# Sequence edits to a minibinder against a muconolactone isomerase domain

The target was a muconolactone isomerase domain-containing protein from Intrasporangiaceae.

Target sequence: MKVLAISSNIGDTSALLADEAAEVDDLVRRGIALQVLVKADWSGAALLLEVPDLETARATVVALPIAAHGLTRFELTPVVEVPTPGSGDAGRAAEPRGHAG

Starting binder sequence: SEEEEEEELKKLLKLLKKAEKARSRTRRGIYIYFAFFMMHQKNFSKILDEDDRELLEELAEAVEAGSPSYRSILRRAIRAIKKILRRRQ

Predicted complex (target, then binder):
């Protein structure tokens, strides 16, 4: 199942960002994190997770360094991906054409 | 403190070096945007001169735009950070 995990930072996370990045990279390598987003206001991040269930999603994000130190809160929303033109084949080609409609 | 500043700068360098070694656009973006996350929370103006700060801003813009020039900018950023660390030792 896919779960959208959105974090909201509570305090200064700078000391943990290098460790956090390494753990997020590991999740991407393992196919658990399908997409990684950073909030434009720098207040947190979002992960699109591929996991068996919501319990696994929660266990995954609370083990990340920033959450484990109590410096962020994750909100988890199960989602279903809606197919878009080019998203599965050549998403780069579709994105530059601005299929905003 | 000088000790704290040097430690933060080493962490920033670690992120940029991992971005250079990353094999995919997604993994490279993780390290670059987490470096920007760190810079947003810390004021590096005491450590970085104006040219180096502008260089990191150029990196952000090039990565966001998907510009192939990001690679040369990233290498220049890594060299700039290394130079500062070497000078402070």
């Amino acid at each position: 199942m896919k779960v959208l995990a959105i974090s909201s930072n509570i305090g200064d996370t700078s000391a943990l960002l290098a460790d956090e990045a390494a753990e997020v990279d590991d999740l991407v390598r393992r196919g658990i994190a399908l997409q990684v987003l950073v909030k434009a206001d720098w207040s947190g991040a979002a992960l699109l997770l591929e996991v068996p269930d919501l319990e696994t999603a929660r266990a995954t994000v609370v083990a990340l360094p920033i959450a484990a130190h109590g410096l962020t809160r994750f909100e988890l929303t199960p989602v279903v991906e809606v197919p878009t033109p080019g998203s599965g084949d050549a998403g780069r080609a579709a994105e530059p054409r601005g299929h905003a409609g | 403190s000088e000790e704290e500043e040097e430690e933060e700068l080493k962490k920033l360098l670690k992120l940029l070096k991992k971005a250079e070694k990353a094999r995919s656009r997604t993994r490279r973006g993780i390290y670059i945007y987490f470096a920007f996350f760190m810079m947003h929370q810390k004021n590096f103006s005491k450590i970085l001169d104006e040219d180096d700060r502008e260089l990191l801003e150029e990196l952000a813009e090039a990565v966001e735009a998907g510009s192939p020039s990001y690679r040369s900018i990233l290498r220049r950023a890594i060299r700039a950070i290394k130079k500062i660390l070497r000078r402070r030792q």

All structures and binding effects described here were predicted by computation, and none was measured.

## Round 1

The first edit put methionine in place of Phe37, which reached from the binder's second helix to target residues Leu17, Val38, Trp42 and Gly44. Predicted binding was stronger, and this design became the baseline. Met37 kept the Leu17 and Trp42 contacts, while binder Phe34 took up Val38. A flexible side chain may have fitted this hydrophobic patch better than a rigid ring.

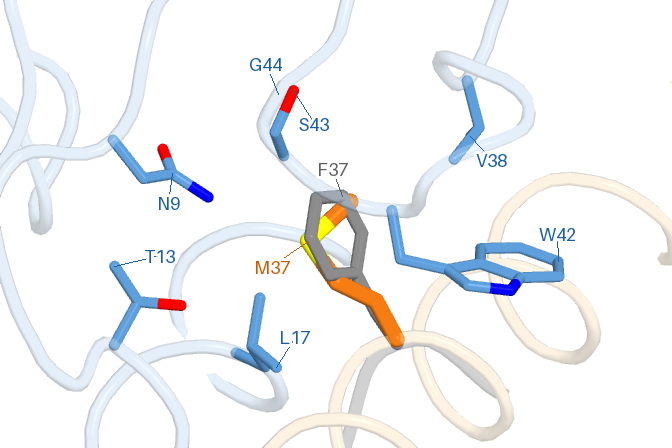
Methionine (orange) in place of Phe37 (gray), with target residues including Leu17, Val38 and Trp42 in blue. Dashes in these pictures mark polar contacts in a single prediction; the text follows the consensus of the predictions, so the two can differ.

## Round 2

This round paired lysine in place of Met37 with leucine in place of Met38. Both methionines had touched the target's Leu17, with Met37 also meeting its Trp42 and Met38 its Ser14. Predicted affinity decreased sharply. The binder could not be placed reliably; a charge in the hydrophobic patch was a plausible cause, although the edits were not separated.

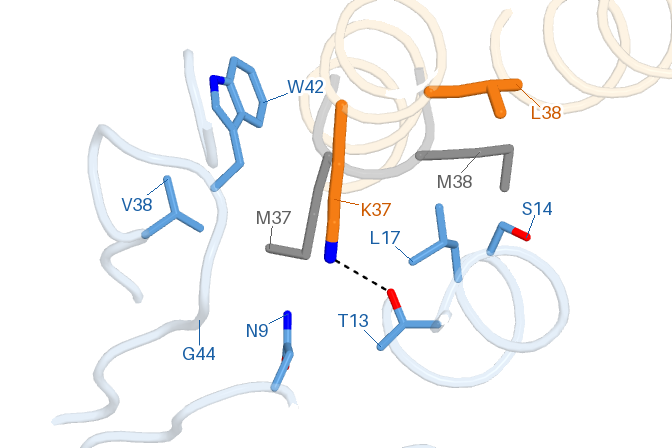
Lysine in place of Met37 and leucine in place of Met38, near target Ser14, Leu17, Val38 and Trp42.

## Round 3

Glutamine in place of Met38 altered the side chain lying against target Ser14 and Leu17. The modelled interaction got much weaker. Gln38 retained only Leu17, and binder Lys11 lost its hydrogen bond to the backbone of target Ala15. A polar amide probably suited the leucine surface less well than methionine did.

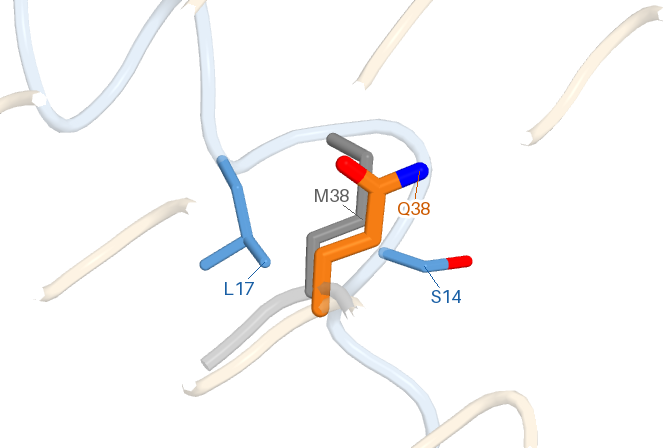
Glutamine in place of Met38, with target Ser14 and Leu17.

## Round 4

Isoleucine was tried in place of Tyr33, a second-helix residue resting on target Val38 and Trp42. By the model, this variant was far less likely to bind. Ile33 kept both partners, but binder Met37 shifted from Trp42 to Val38, which binder Phe34 no longer reached. Isoleucine branches next to the backbone and may have disturbed its neighbours along the helix.

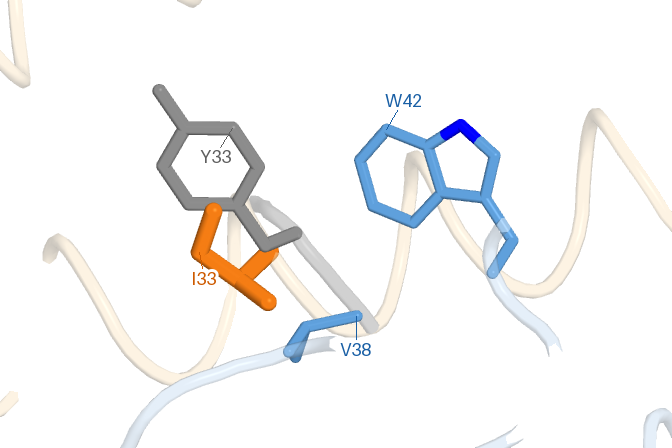
Isoleucine in place of Tyr33, with target Val38 and Trp42.

## Round 5

The edit was tyrosine in place of Arg27, which had formed a salt bridge from the second helix to target Asp25. Predicted binding was much weaker. No dependable binding arrangement emerged, suggesting that the charge pair had helped to position the helix.

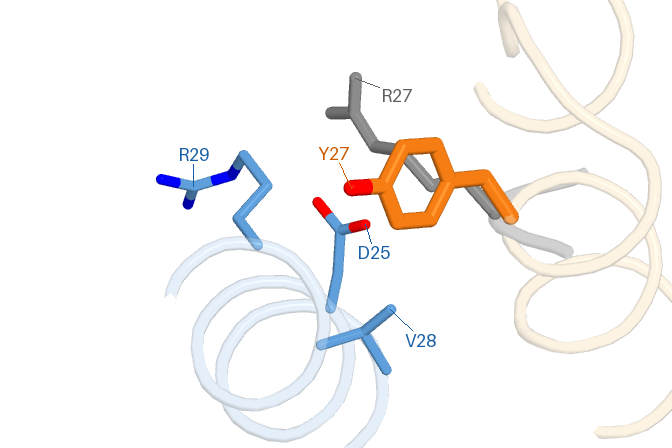
Tyrosine in place of Arg27, with target Asp25, Val28 and Arg29.

## Round 6

The binder's first helix received leucine in place of Lys11 and glycine in place of Leu15. Lys11 had hydrogen-bonded to the backbone of target Ala15, and Leu15 had touched target Ala18. A large decrease in predicted affinity followed. Neither new residue stayed in contact with the target. Either loss could have mattered, and glycine may also have loosened the helix.

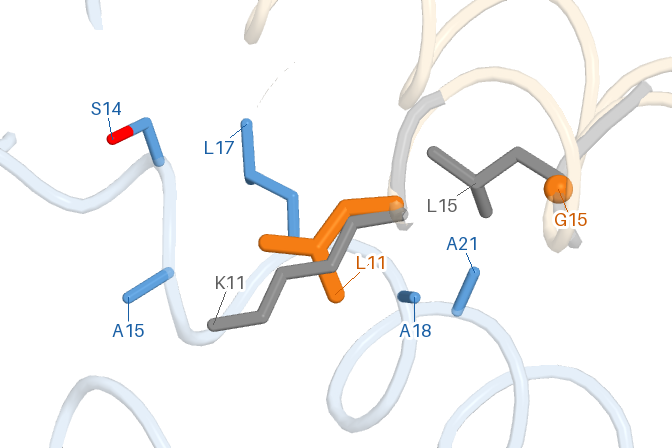
Leucine in place of Lys11 and glycine in place of Leu15, near target Ala15 and Ala18.

## Round 7

Isoleucine went in place of Met37, which lay against target Leu17 and Trp42. The modelled interaction got far weaker. Ile37 touched both residues and added target Val38, so the contacts did not explain the result. Its stiffer, branched shape may have adapted to the patch less readily than methionine.

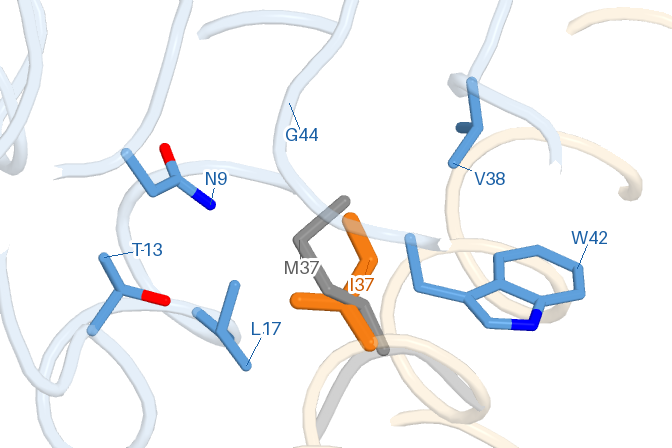
Isoleucine in place of Met37, near target Leu17, Val38 and Trp42.

## Round 8

Aspartate in place of Glu8 was combined with phenylalanine in place of Leu15. Glu8 had only grazed target Ser14, while Leu15 had rested on target Ala18. The design was much less likely to bind, by the model. Asp8 made no lasting contact, Phe15 reached target Leu17 as well as Ala18, and binder Lys11 lost its hydrogen bond. The ring may have displaced the first helix, though Asp8 could also have contributed.

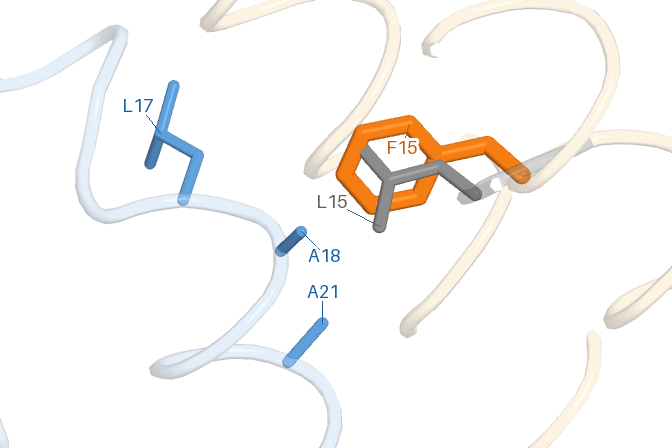
Phenylalanine in place of Leu15, with target Leu17, Ala18 and Ala21.

## Round 9

Leucine in place of Glu8 came together with histidine in place of Tyr31. Glu8 had brushed target Ser14; Tyr31 had covered target Ala21, Ala22 and Asp25, hydrogen-bonding to the last. Predicted affinity increased, and both edits entered the baseline. Leu8 settled against target Ser14 and Ala15, and His31 touched only Asp25. Binder Lys11 gained contact with target Ala18, while binder Lys42 lost its salt bridge to target Asp12. Closer packing of the first helix was a possible reason, but neither edit was tested alone.

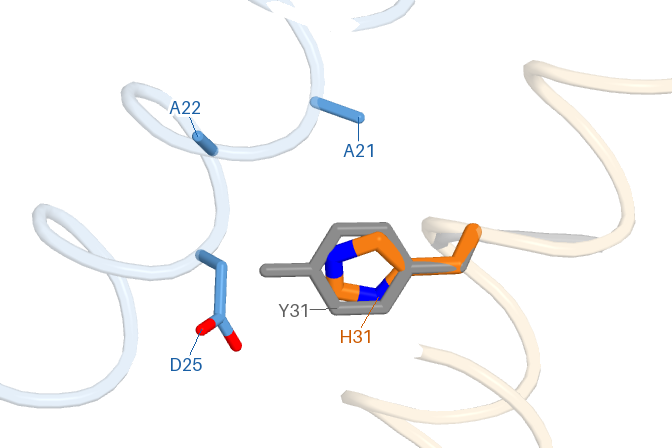
Histidine in place of Tyr31, with target Ala21, Ala22 and Asp25.

## Round 10

The edits were tryptophan in place of Leu15 and isoleucine in place of His40, residues that had contacted target Ala18 and Trp42, respectively. Predicted binding was far weaker. The model found no reliable placement for the binder. Crowding at position 15, loss of the histidine ring beside Trp42, or both might have been responsible.

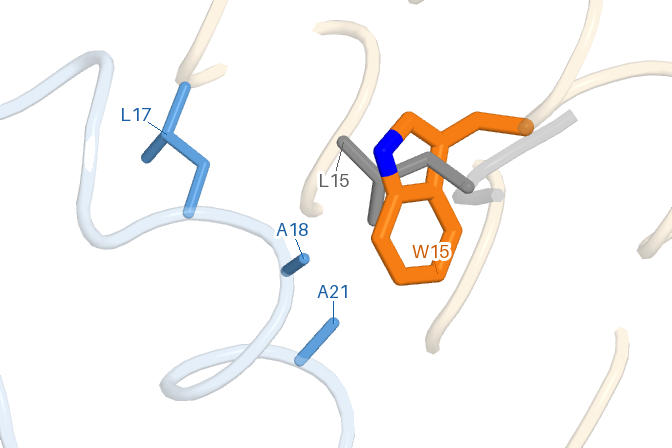
Tryptophan in place of Leu15, with target Leu17, Ala18 and Ala21.

## Round 11

Histidine was put in place of Phe34, whose ring spanned target Leu17, Glu20, Ala21, Val24 and Val38. The modelled interaction got much weaker. His34 reached only Leu17 and Ala21, and binder His31 left target Asp25. The smaller, more polar ring probably filled this largely hydrophobic site poorly.

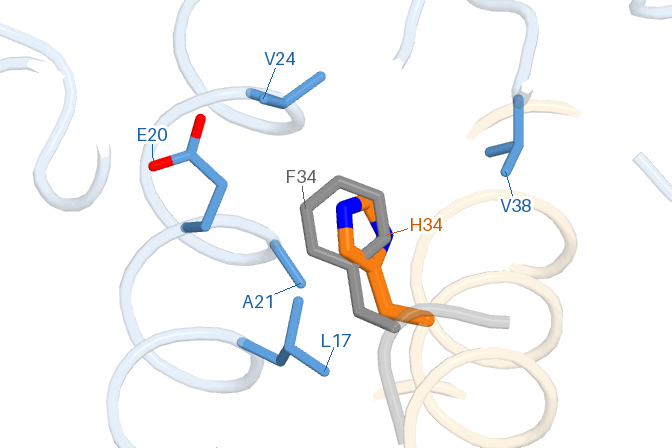
Histidine in place of Phe34, with target Leu17, Glu20, Ala21, Val24 and Val38.

## Round 12

The loop after the second helix received lysine in place of Asn43, which had touched target Asp12 and hydrogen-bonded to it through the binder's backbone. Predicted affinity was essentially unchanged, and the baseline stood. Lys43 stayed against Asp12 without the hydrogen bond, suggesting that this bond was dispensable or was offset by charge attraction.

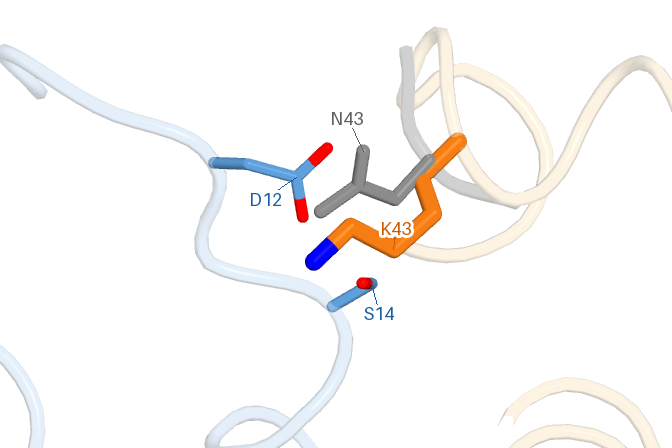
Lysine in place of Asn43, with target Asp12 and Ser14.

## Round 13

This variant carried glutamate in place of Tyr33 and serine in place of Lys42. Tyr33 had lain against target Val38 and Trp42, and Lys42 had scarcely reached target Asp12. By the model, it was about as likely to bind as the baseline, and neither edit was kept. Glu33 retained only Val38, while Ser42 hydrogen-bonded to target Ser14. Either the ring at position 33 was unnecessary or the new bond compensated for it.

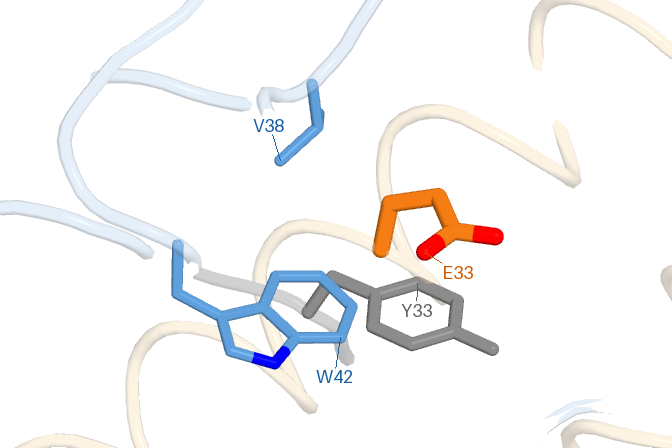
Glutamate in place of Tyr33, with target Val38 and Trp42.

## Round 14

Tyrosine went in place of Phe44, a binder loop residue with no persistent target contact. Predicted binding stayed about the same, and the edit was dropped. Tyr44 also made no lasting contact, which probably explained the lack of effect despite some rearrangement of nearby loop contacts.

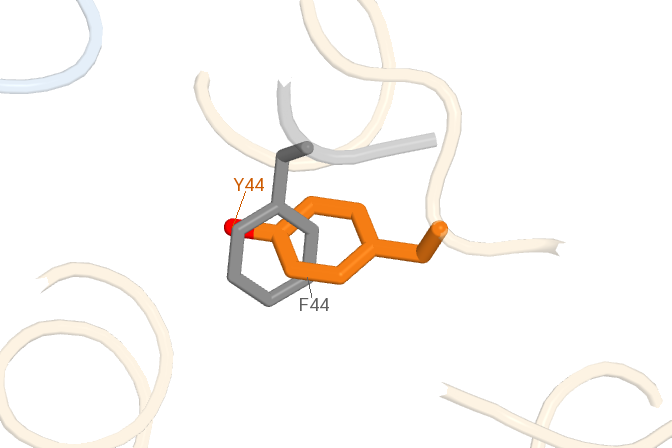
Tyrosine in place of Phe44, with the old binder overlaid on the new pose and no target residue near enough to draw.

## Round 15

Leucine was tried in place of Phe36, a second-helix residue touching target Trp42. The modelled interaction got stronger, and the edit joined the baseline. Leu36 met the same tryptophan, so the contacts offered no explanation. The smaller side chain may have fitted more easily among the binder residues surrounding it.

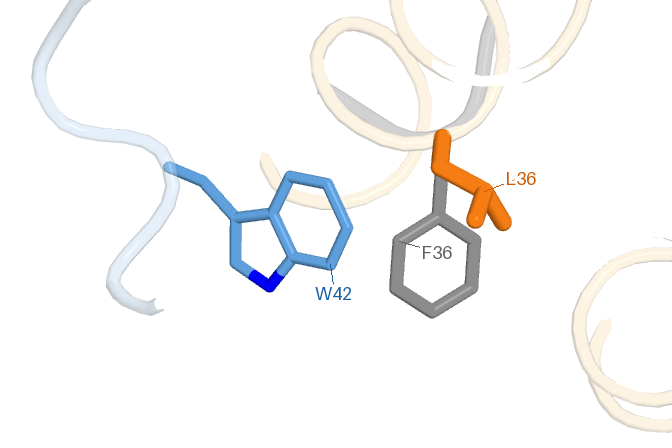
Leucine in place of Phe36, with target Trp42.

## Round 16

Leucine in place of Gly29 accompanied serine in place of Asn43. Gly29 had made no stable target contact, whereas Asn43 had touched and hydrogen-bonded to target Asp12. Predicted affinity hardly changed, and the baseline was retained. Leu29 stayed clear of the target. Ser43 kept the backbone hydrogen bond and added side-chain bonds to target Asp12 and Ser14, perhaps gaining little because water competes for such bonds.

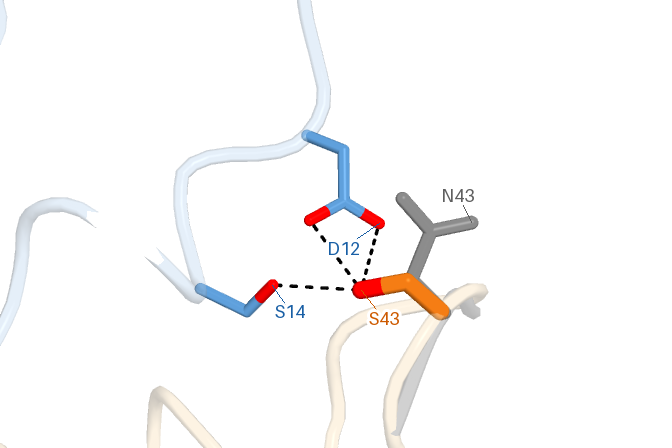
Serine in place of Asn43, with target Asp12 and Ser14.

## The resulting design and the target's preferences

The best design came from round 15 and carried Leu8, His31, Leu36 and Met37. Its predicted binding was far stronger than that of the starting binder, and its interface was modelled with confidence.

Final binder sequence: SEEEEEELLKKLLKLLKKAEKARSRTRRGIHIYFALMMMHQKNFSKILDEDDRELLEELAEAVEAGSPSYRSILRRAIRAIKKILRRRQ

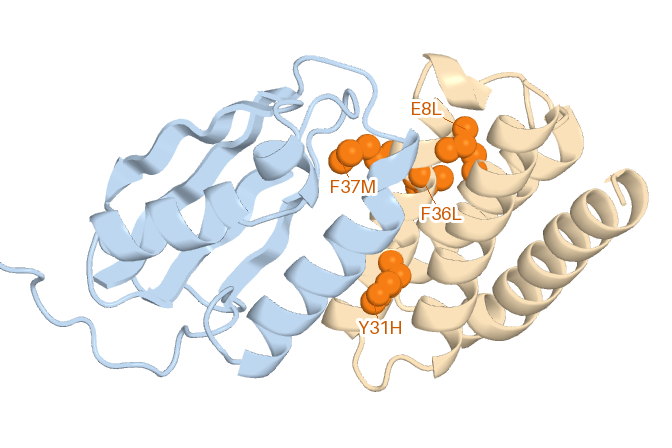
The final complex, with the target pale blue, the binder pale orange and the side chains that differ from the start as orange spheres.

The predictions favored a hydrophobic face on the binder's second helix, set against target Leu17, Ala21, Val24, Val38 and Trp42. Among the residues tried, they preferred a large nonpolar ring at 34, flexible methionines at 37 and 38, and leucine at 36. Binder Ile30, never edited, and His40 completed this face, and Arg27 supplied a positive charge opposite target Asp25.

On the first helix, the model favored the hydrogen-bonding Lys11 and leucines at 8 and 15, facing target Ser14, Ala15 and Ala18. This evidence, like that for His31 and His40, came only from paired edits. Binder loop positions 42 to 44 tolerated the polar replacements tried, without predicted gain.

The predictions disfavored polar replacements at 34 and 38, isoleucine at 33 or 37, and loss of Arg27. Less certainly, they also argued against a charge at 37 and against glycine or a bulky ring at 15.